# Redesigning a minibinder for a DUF2922 protein

The target was a DUF2922 domain-containing protein from Anaerococcus porci. Its binding site combined an exposed strand edge, one face of a helix and the neighboring loops.

Target sequence: MENRKLKLGFKDDFNKSKTISVDYPKVDLNNQEIRTAMDKIIESKVIETKDGKISKVDKAYIERVSRDEINVNEII

Starting 77-residue minibinder: SSEELAALFALHEQPPPPEPSPEEAERIRRLRAEGGFAAIVPVTHDGREYAVVFMRDPDTDEIEAKIYRNPEAFRRL

Folding the sequences together gives this model.
């Protein structure tokens, strides 16, 4: 089963990358909806009170990950 | 603020899950104990209250933003 995550890439005040990952993103997001959300996350300052402050939008992307589990408990 | 984070909620497929899975709950407890946890923010949307949870992974420095329908589930974590 494929899992999709929306990755929101930011830069902090020291130009270090910070990534926020969103589980279960909508399938039909446009770039403006994503940019608006990233701008609001910066404006909310929800991250500034912890380790590192985000200040700039960098990039956004969809990450798709699939796993094929191998049953190692039925080796006979 | 709640209105500012509503834009993040708008990115999320609906409906959000009601509460974290047992695996997710244990991971949240561990991250809180290790100081890697970022924030739990209540957000009102369409007359209902949700929990927007930001969790920082101390190994990768990546922040996960998760949304759940039952914010009271987090008062016990």
């Amino acid at each position: 089963m494929e899992n999709r995550k929306l990755k929101l890439g930011f830069k902090d005040d020291f130009n270090k990358s910070k990534t926020i990952s969103v589980d279960y993103p909508k399938v039909d997001l446009n770039n403006q909806e994503i940019r608006t959300a990233m701008d609001k996350i910066i404006e909310s300052k929800v991250i500034e009170t912890k380790d590192g402050k985000i200040s700039k939008v960098d990039k956004a992307y969809i990450e798709r990950v699939s796993r094929d589990e191998i049953n190692v408990n039925e080796i006979i | 603020s709640s209105e500012e984070l509503a834009a993040l909620f708008a990115l999320h497929e609906q409906p959000p899950p009601p509460e974290p899975s047992p695996e997710e709950a244990e991971r949240i407890r561990r991250l809180r104990a290790e100081g890697g946890f970022a924030a739990i923010v209540p957000v009102t949307h369409d007359g209902r209250e949700y929990a927007v949870v930001f969790m920082r992974d101390p190994d990768t420095d990546e922040i996960e933003a998760k949304i759940y329908r039952n914010p009271e589930a987090f008062r016990r974590l």

The binder's first helix lay against the target helix around Ala37 and Ile41, while its third strand paired with the target's strand at Thr19 and Ser21. A script made each candidate by changing the working design, the best one so far. All structures and binding effects described here came from computation rather than measurement.

1. The first candidate combined Phe37→Ile, Asp61→Ser and Glu62→Leu. Binder Phe37 had no stable contact, Asp61 formed a salt bridge with target Lys18, and Glu62 formed one with target Lys7 while touching Thr19 and Ser21. Predicted affinity fell, and the starting design stayed. Ser61 gained a backbone hydrogen bond to target Thr19 and Leu62 rested against that residue, apparently too little to replace the lost charge pairing.

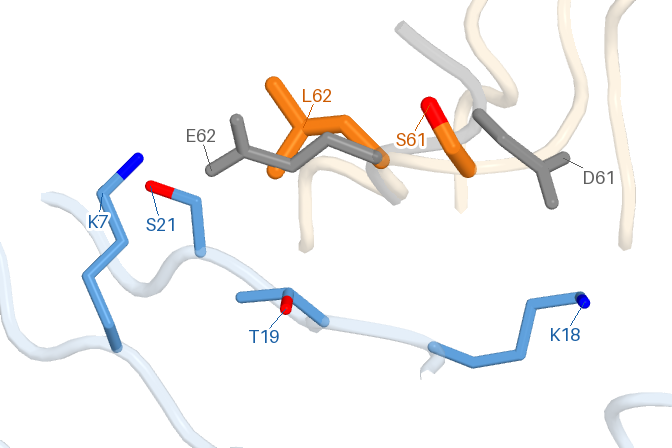
Glu62→Leu and Asp61→Ser, with old side chains in gray, new ones in orange, and target Lys7, Lys18, Thr19 and Ser21 in blue. Each close-up shows one of several predicted models, with close polar atoms joined by dashes; the description keeps to bonds found in a majority of the models.

2. Next came Leu5→Arg, Glu13→Met and Ile63→Ala. Leu5 touched target Ser44, Glu13 bonded to the backbone of target Tyr24, and Ile63 paired with the target strand while packing against its Ile20 and Ile47. Computed binding went down sharply, and the candidate was dropped. No reliable pose emerged, though shrinking Ile63 may have left a hydrophobic gap.

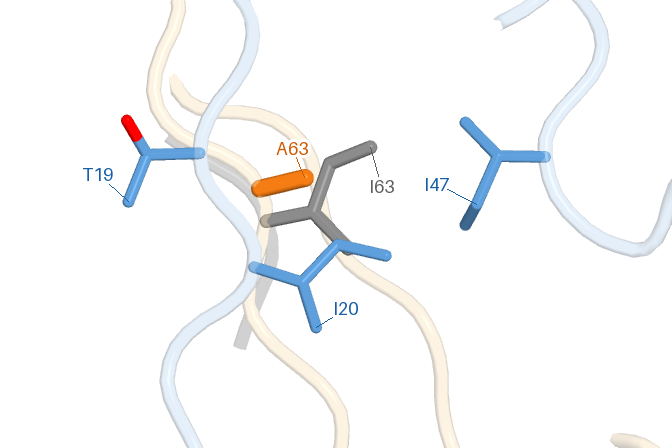
Ile63→Ala beside target Thr19, Ile20 and Ile47.

3. Leu8→Ala and Leu11→Ala accompanied Phe37→Tyr, at a position without steady contact. Binder Leu8 lay on target Ile41, and Leu11 nestled among target Leu6, Leu29, Ile34 and Ala37. A steep fall in predicted affinity ruled the set out. The binder could not be placed with confidence, plausibly because alanines were too short to fill the leucines' space.

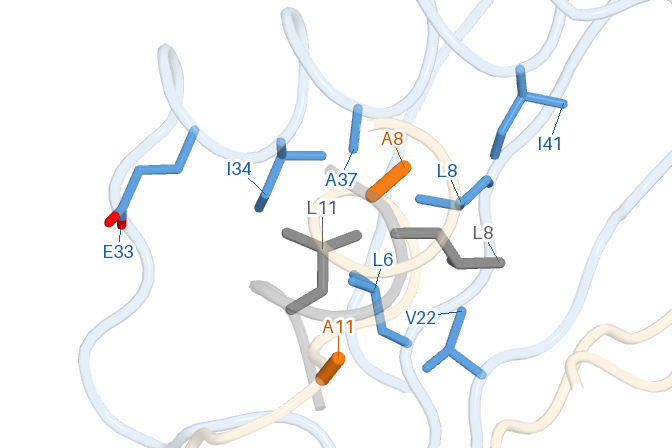
Leu11→Ala and Leu8→Ala, overlaid on the earlier pose, near target Leu6, Ile34, Ala37 and Ile41.

4. This candidate carried His12→Phe, Ala39→Val and Ala65→Val. His12 grazed target Asp23, Tyr24 and Lys26, Ala39 grazed target Val46, and Ala65 bonded to the backbone of target Ser21. Predicted affinity rose, making this the working design. Phe12 now packed against target Val22, and Val65 covered target Ile20 and Val22 while keeping its backbone bond. Val39 remained peripheral. Burying the strand's hydrophobic side chains probably helped, although no change was tested alone.

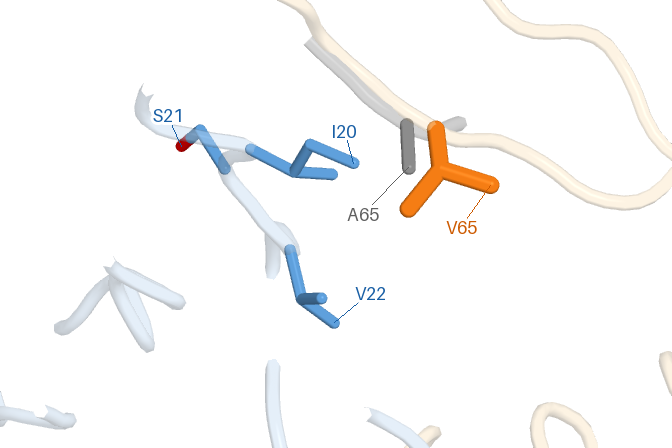
Ala65→Val alongside target Ile20, Ser21 and Val22.

5. Ser1→Met, Ser21→Pro and Glu64→Lys followed. Binder Ser1 brushed target Ser44, binder Ser21 had no lasting partner, and Glu64 sat near the similarly negative target Asp23. Computed binding held about level, so nothing was adopted. Lys64 formed a salt bridge with Asp23 but also approached the positive target Lys5, perhaps trading one repulsion for another.

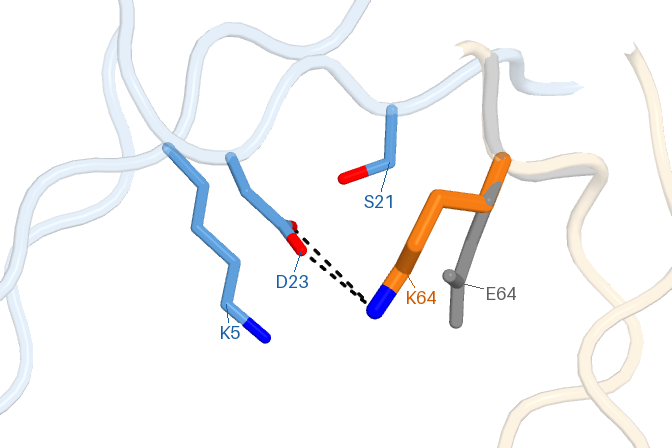
Glu64→Lys with target Lys5, Ser21 and Asp23.

6. Leu11→Tyr, Val41→Ile, Asp61→Glu and Lys66→Phe were tried together. Leu11 filled its hydrophobic pocket, Val41 touched target Val46, and Asp61 and Lys66 paired with target Lys18 and Asp23, respectively. Predicted affinity fell a long way, and the changes were discarded. There was no dependable pose to inspect, but tyrosine may have been too large and polar for the pocket.

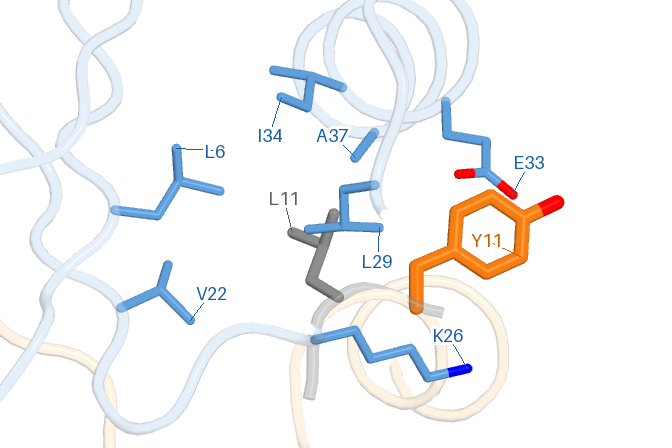
Leu11→Tyr among target Leu6, Val22, Leu29, Ile34 and Ala37.

7. The changes here were Glu4→Val, Glu62→Trp and Lys66→Tyr. Glu4 lay along target Lys40, Glu43 and Ser44, hydrogen-bonding to the Ser44 backbone, while Glu62 and Lys66 made salt bridges with target Lys7 and Asp23. The working design stood, as computed binding went down heavily. The pose was uncertain, and removing several polar interactions at once was one possible cause.

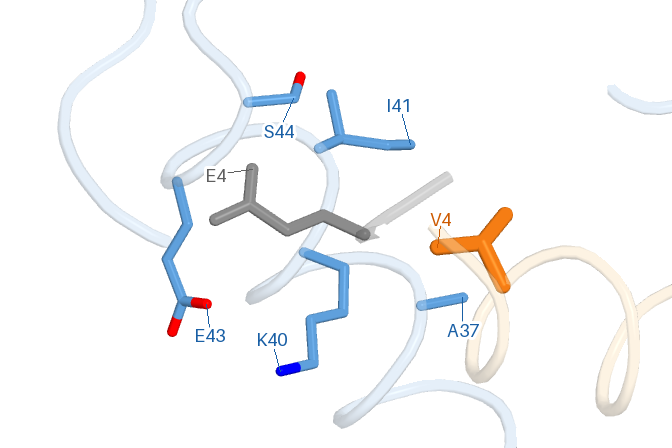
Glu4→Val, superimposed on the earlier pose, near target Lys40, Glu43 and Ser44.

8. Ala10→Asp, Phe12→Thr and Phe54→Asn came as a set. Ala10 bonded through its backbone to target Lys26, Phe12 covered target Val22, and Phe54 contacted target Ile20, Val46 and Ile47. Predicted affinity fell sharply, and none was kept. In a shifted pose, Asp10 retained its bond and Thr12 bonded to the backbone of target Tyr24, but Asn54 found no steady partner. The lost aromatic packing likely outweighed the new polar contacts.

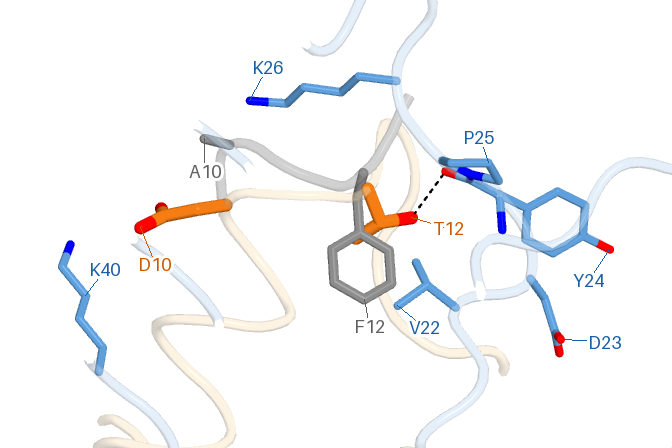
Phe12→Thr and Ala10→Asp near target Val22, Tyr24 and Lys26.

9. Glu4→Ile, Leu8→Asn and Glu62→Asp altered residues that touched the target around Lys40, Ile41 and Lys7, respectively. Computed binding went far down, leaving the working design in place. No trustworthy pose resulted. A polar asparagine would probably have been a poor neighbor for target Ile41, though the other changes may have contributed.

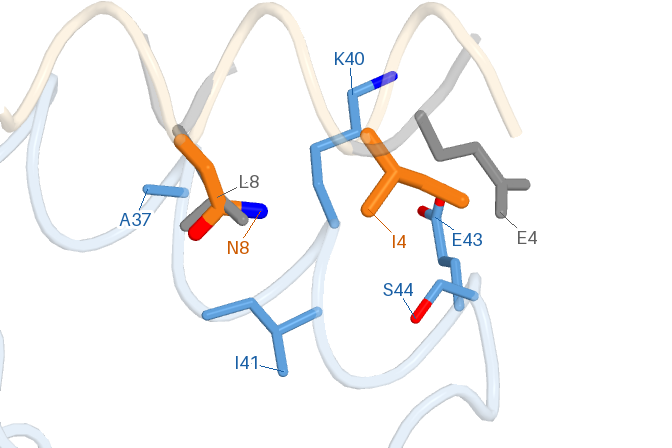
Glu4→Ile and Leu8→Asn facing target Lys40, Ile41, Glu43 and Ser44.

10. Another candidate joined Glu4→Asn, Leu8→Arg and Glu13→Gln. Binder Glu4 and Leu8 lay against the target helix, and Glu13 met target Tyr24 and Lys26. It was set aside after a large fall in predicted affinity. Its placement was unresolved, but putting a charge against the hydrophobic target Ile41 was a plausible cost.

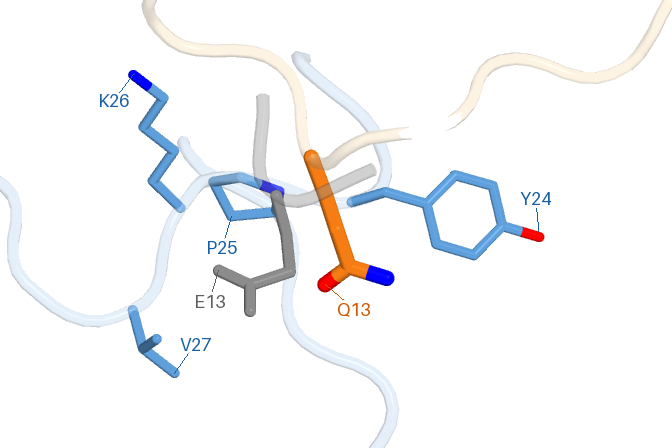
Glu13→Gln next to target Tyr24, Pro25, Lys26 and Val27.

11. Pro17→Leu, Ser21→Thr, His45→Asp and Arg56→Phe all involved binder residues without persistent target contact. Computed binding went up, and all four entered the working design. The new residues made no steady contact either. Elsewhere, binder Leu5 reached target Val46 and Gln14 reached target Tyr24, while binder Asp61 and Lys66 lost their salt bridges. The contacts did not clearly explain the gain, which may have been indirect.

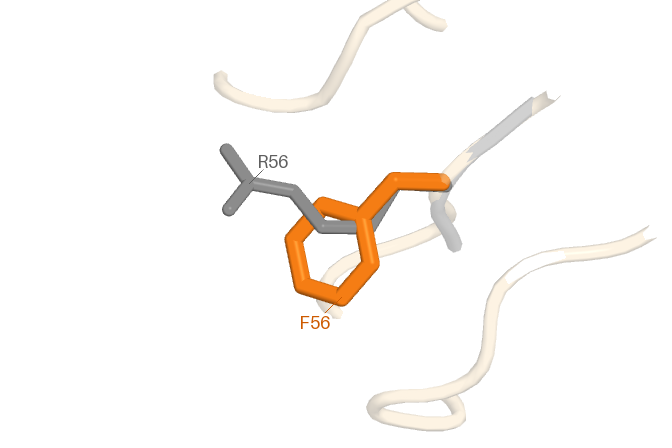
Arg56→Phe, with no target residue near enough to draw.

12. Ser1→Thr, Ala7→Ser, Ala10→Ile and Phe37→Tyr came next. Ser1 skimmed target Ser44, Ala7 touched target Lys40, Ala10 skimmed target Lys26 and Leu29, and Phe37 by now rested on target Ile47. Predicted affinity fell, so the candidate was passed over. Thr1 lost contact, Ser7 stayed on Lys40 and Ile10 reached target Glu33, but Tyr37 only brushed target Ile47 and Thr49. Looser packing there may have contributed.

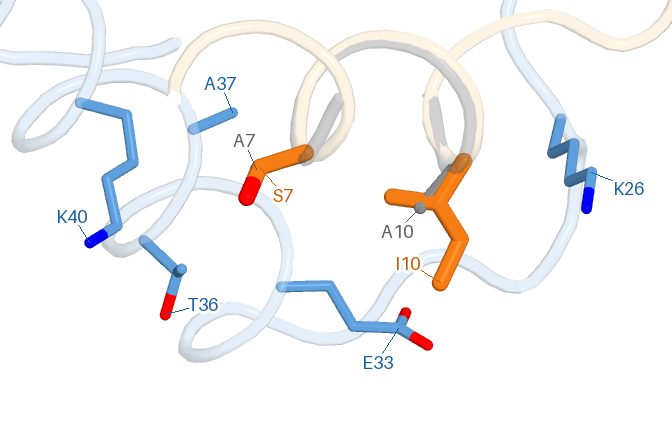
Ala7→Ser and Ala10→Ile with target Lys26, Glu33, Ala37 and Lys40.

13. This set comprised Leu11→Lys, Gln14→Val, Phe54→Leu and Glu64→Tyr. Leu11 and Phe54 occupied their hydrophobic patches, Gln14 touched target Tyr24, and Glu64 neighbored target Asp23. Computed binding went down steeply, and the set was rejected. No convincing pose was found. Burying a charged lysine in the leucine's pocket was a likely penalty.

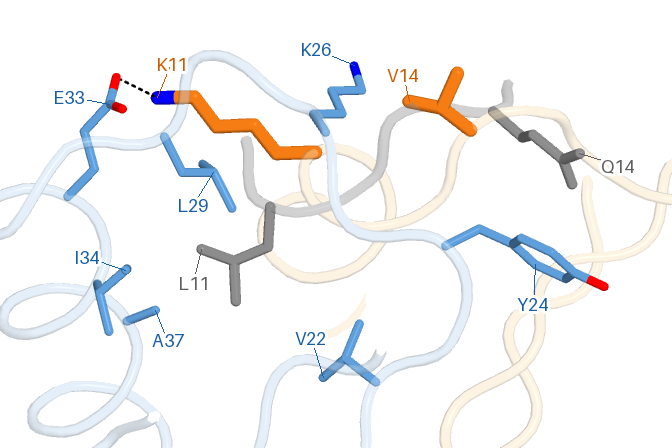
Leu11→Lys and Gln14→Val near target Val22, Tyr24, Leu29 and Ile34.

14. Leu8→Trp and Glu13→Asp were combined with Ile63→Pro. Binder Leu8 contacted target Ile41, Glu13 made a backbone bond with target Tyr24, and Ile63 did so with target Thr19 and Ser21. Predicted affinity fell greatly, and the working design was retained. The binding arrangement was uncertain, but proline lacks a backbone amide hydrogen and could have broken the strand pairing.

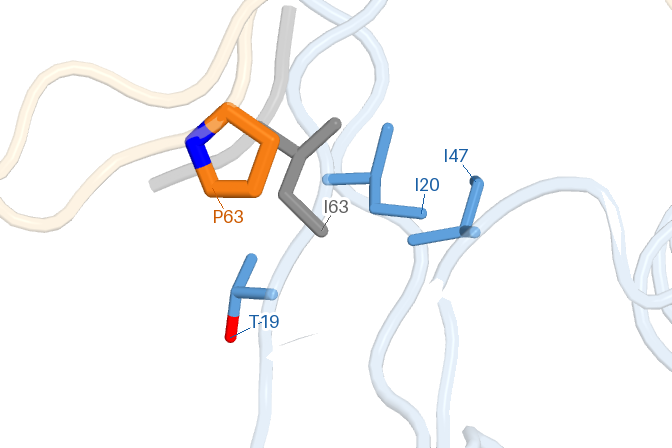
Ile63→Pro opposite target Thr19, Ile20 and Ile47.

15. Leu8→Met, Phe12→Tyr, Gln14→Lys and Glu64→Phe replaced the neighbors of target Ile41, Val22, Tyr24 and Asp23, respectively. Computed binding went down by a wide margin, so none carried forward. Met8 and Tyr12 kept those partners and added others, but Lys14 approached the positive target Lys26, and Phe64 hardly reached target Ser21. Binder Leu11 also lost contact with target Leu6 and Val22. Repulsion and a loosened pocket may both have mattered.

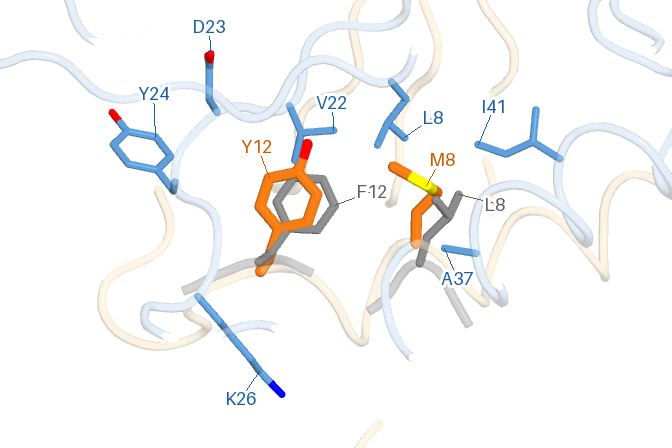
Phe12→Tyr and Leu8→Met beside target Leu8, Val22, Asp23, Tyr24 and Ile41.

16. Phe54→Leu appeared with Glu62→Ser and Glu64→Gln. Phe54 spanned target Ile20, Val46 and Ile47, Glu62 engaged target Lys7 and Thr19, and Glu64 faced target Asp23. The fall in predicted affinity was large, and the candidate was dropped. Leu54 reached only Ile47, and Ser62 lost the salt bridge. A new hydrogen bond from Gln64 to Asp23 apparently could not compensate.

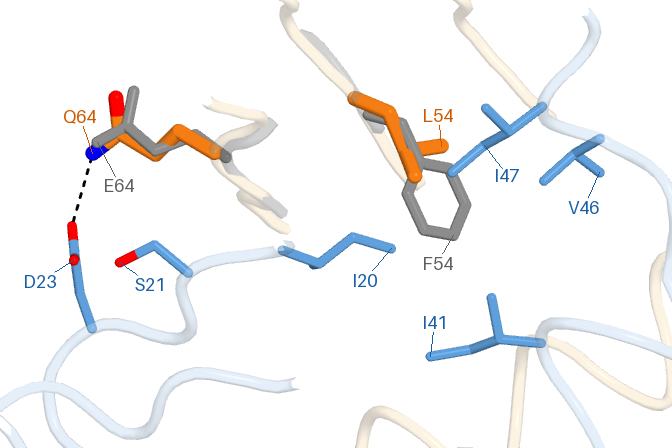
Phe54→Leu and Glu64→Gln with target Ile20, Asp23, Val46 and Ile47.

17. Ala7→Trp, Ala10→Trp, Glu13→Met and Val65→Ser were made together. The alanines sat by target Lys40 and Lys26, Glu13 bonded to target Tyr24, and Val65 covered target Ile20 and Val22. Computed binding went down drastically, and the working design remained. The pose moved, neither tryptophan held a contact, and Met13 lost the backbone bond. Ser65 added hydrogen bonds but gave up valine's packing, which suggested that strand pairing alone was not enough.

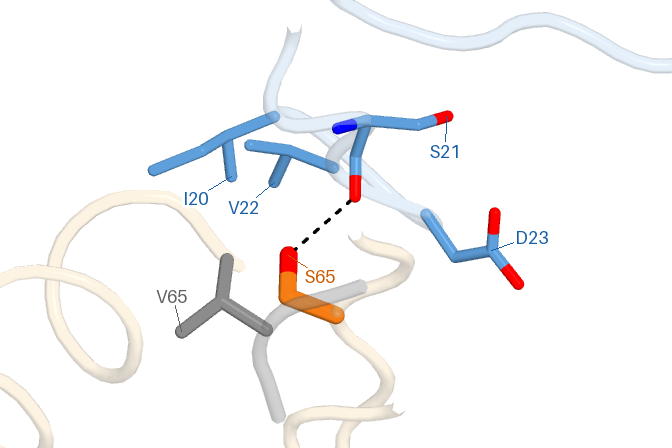
Val65→Ser along target Ile20, Ser21, Val22 and Asp23.

18. This candidate carried Glu4→Arg, Leu5→Ile, Glu62→Asp and Glu64→Asp. Glu4 lay by target Lys40 and Glu43, Leu5 touched target Ile41, Ser44 and Val46, Glu62 met target Lys7 and Thr19, and Glu64 neighbored target Asp23. Predicted affinity fell, and the changes were not kept. Arg4 gained a salt bridge to Glu43, Ile5 kept the same partners, and Asp64 no longer sat close to Asp23. Asp62 held Lys7 but lost Thr19. These mostly favorable contacts left the decline unexplained.

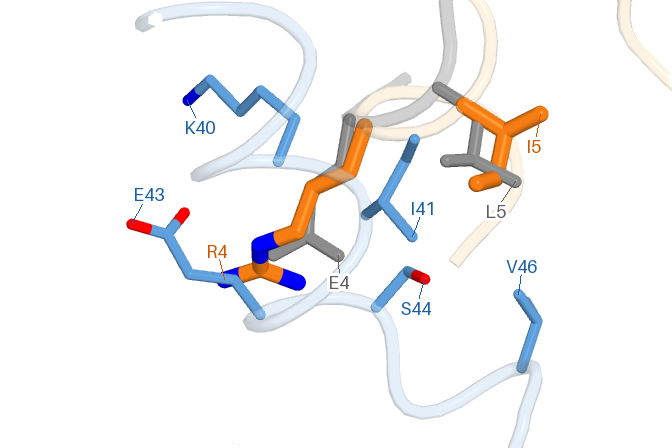
Leu5→Ile and Glu4→Arg near target Lys40, Ile41, Glu43, Ser44 and Val46.

The best design overall was candidate 11, with predicted affinity far above that of the start and a confidently modelled interface. It carried His12→Phe, Ala39→Val and Ala65→Val from candidate 4, plus Pro17→Leu, Ser21→Thr, His45→Asp and Arg56→Phe.

Final sequence: SSEELAALFALFEQPPLPEPTPEEAERIRRLRAEGGFAVIVPVTDDGREYAVVFMFDPDTDEIEVKIYRNPEAFRRL

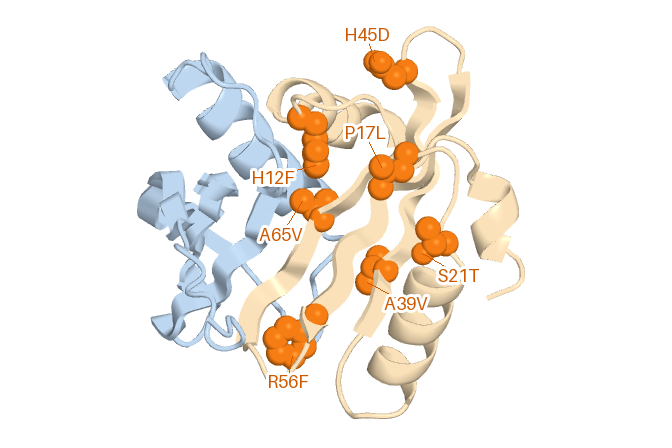
The whole final complex, with the target in pale blue, the binder in pale orange and side chains that differ from the start as orange spheres.

For this target, the predictions favored a paired strand surrounded by closely fitted hydrophobic side chains. On the binder's helix, that meant Leu5 and Leu8 against target Ile41, and Leu11 in the pocket formed by target Leu6, Val22, Leu29, Ile34 and Ala37. On its third strand, the branched Ile63 and Val65 supplied both backbone hydrogen bonds and packing. Binder Phe12 covered target Val22, Phe54 spanned target Ile20, Val46 and Ile47, and binder Phe37 and Val41 bordered that patch. At the rim, every candidate that replaced binder Glu62, the partner of target Lys7, had lower computed binding, whereas the salt bridges from binder positions 61 and 66 appeared dispensable.

Because changes always came in groups, these preferences remained inferences. The predictions argued against small, polar, charged or bulky replacements at binder positions 8 and 11, alanine or proline at 63, and smaller side chains at 54. They favored keeping hydrophobic coverage and strand pairing intact over trading either for an extra hydrogen bond or salt bridge.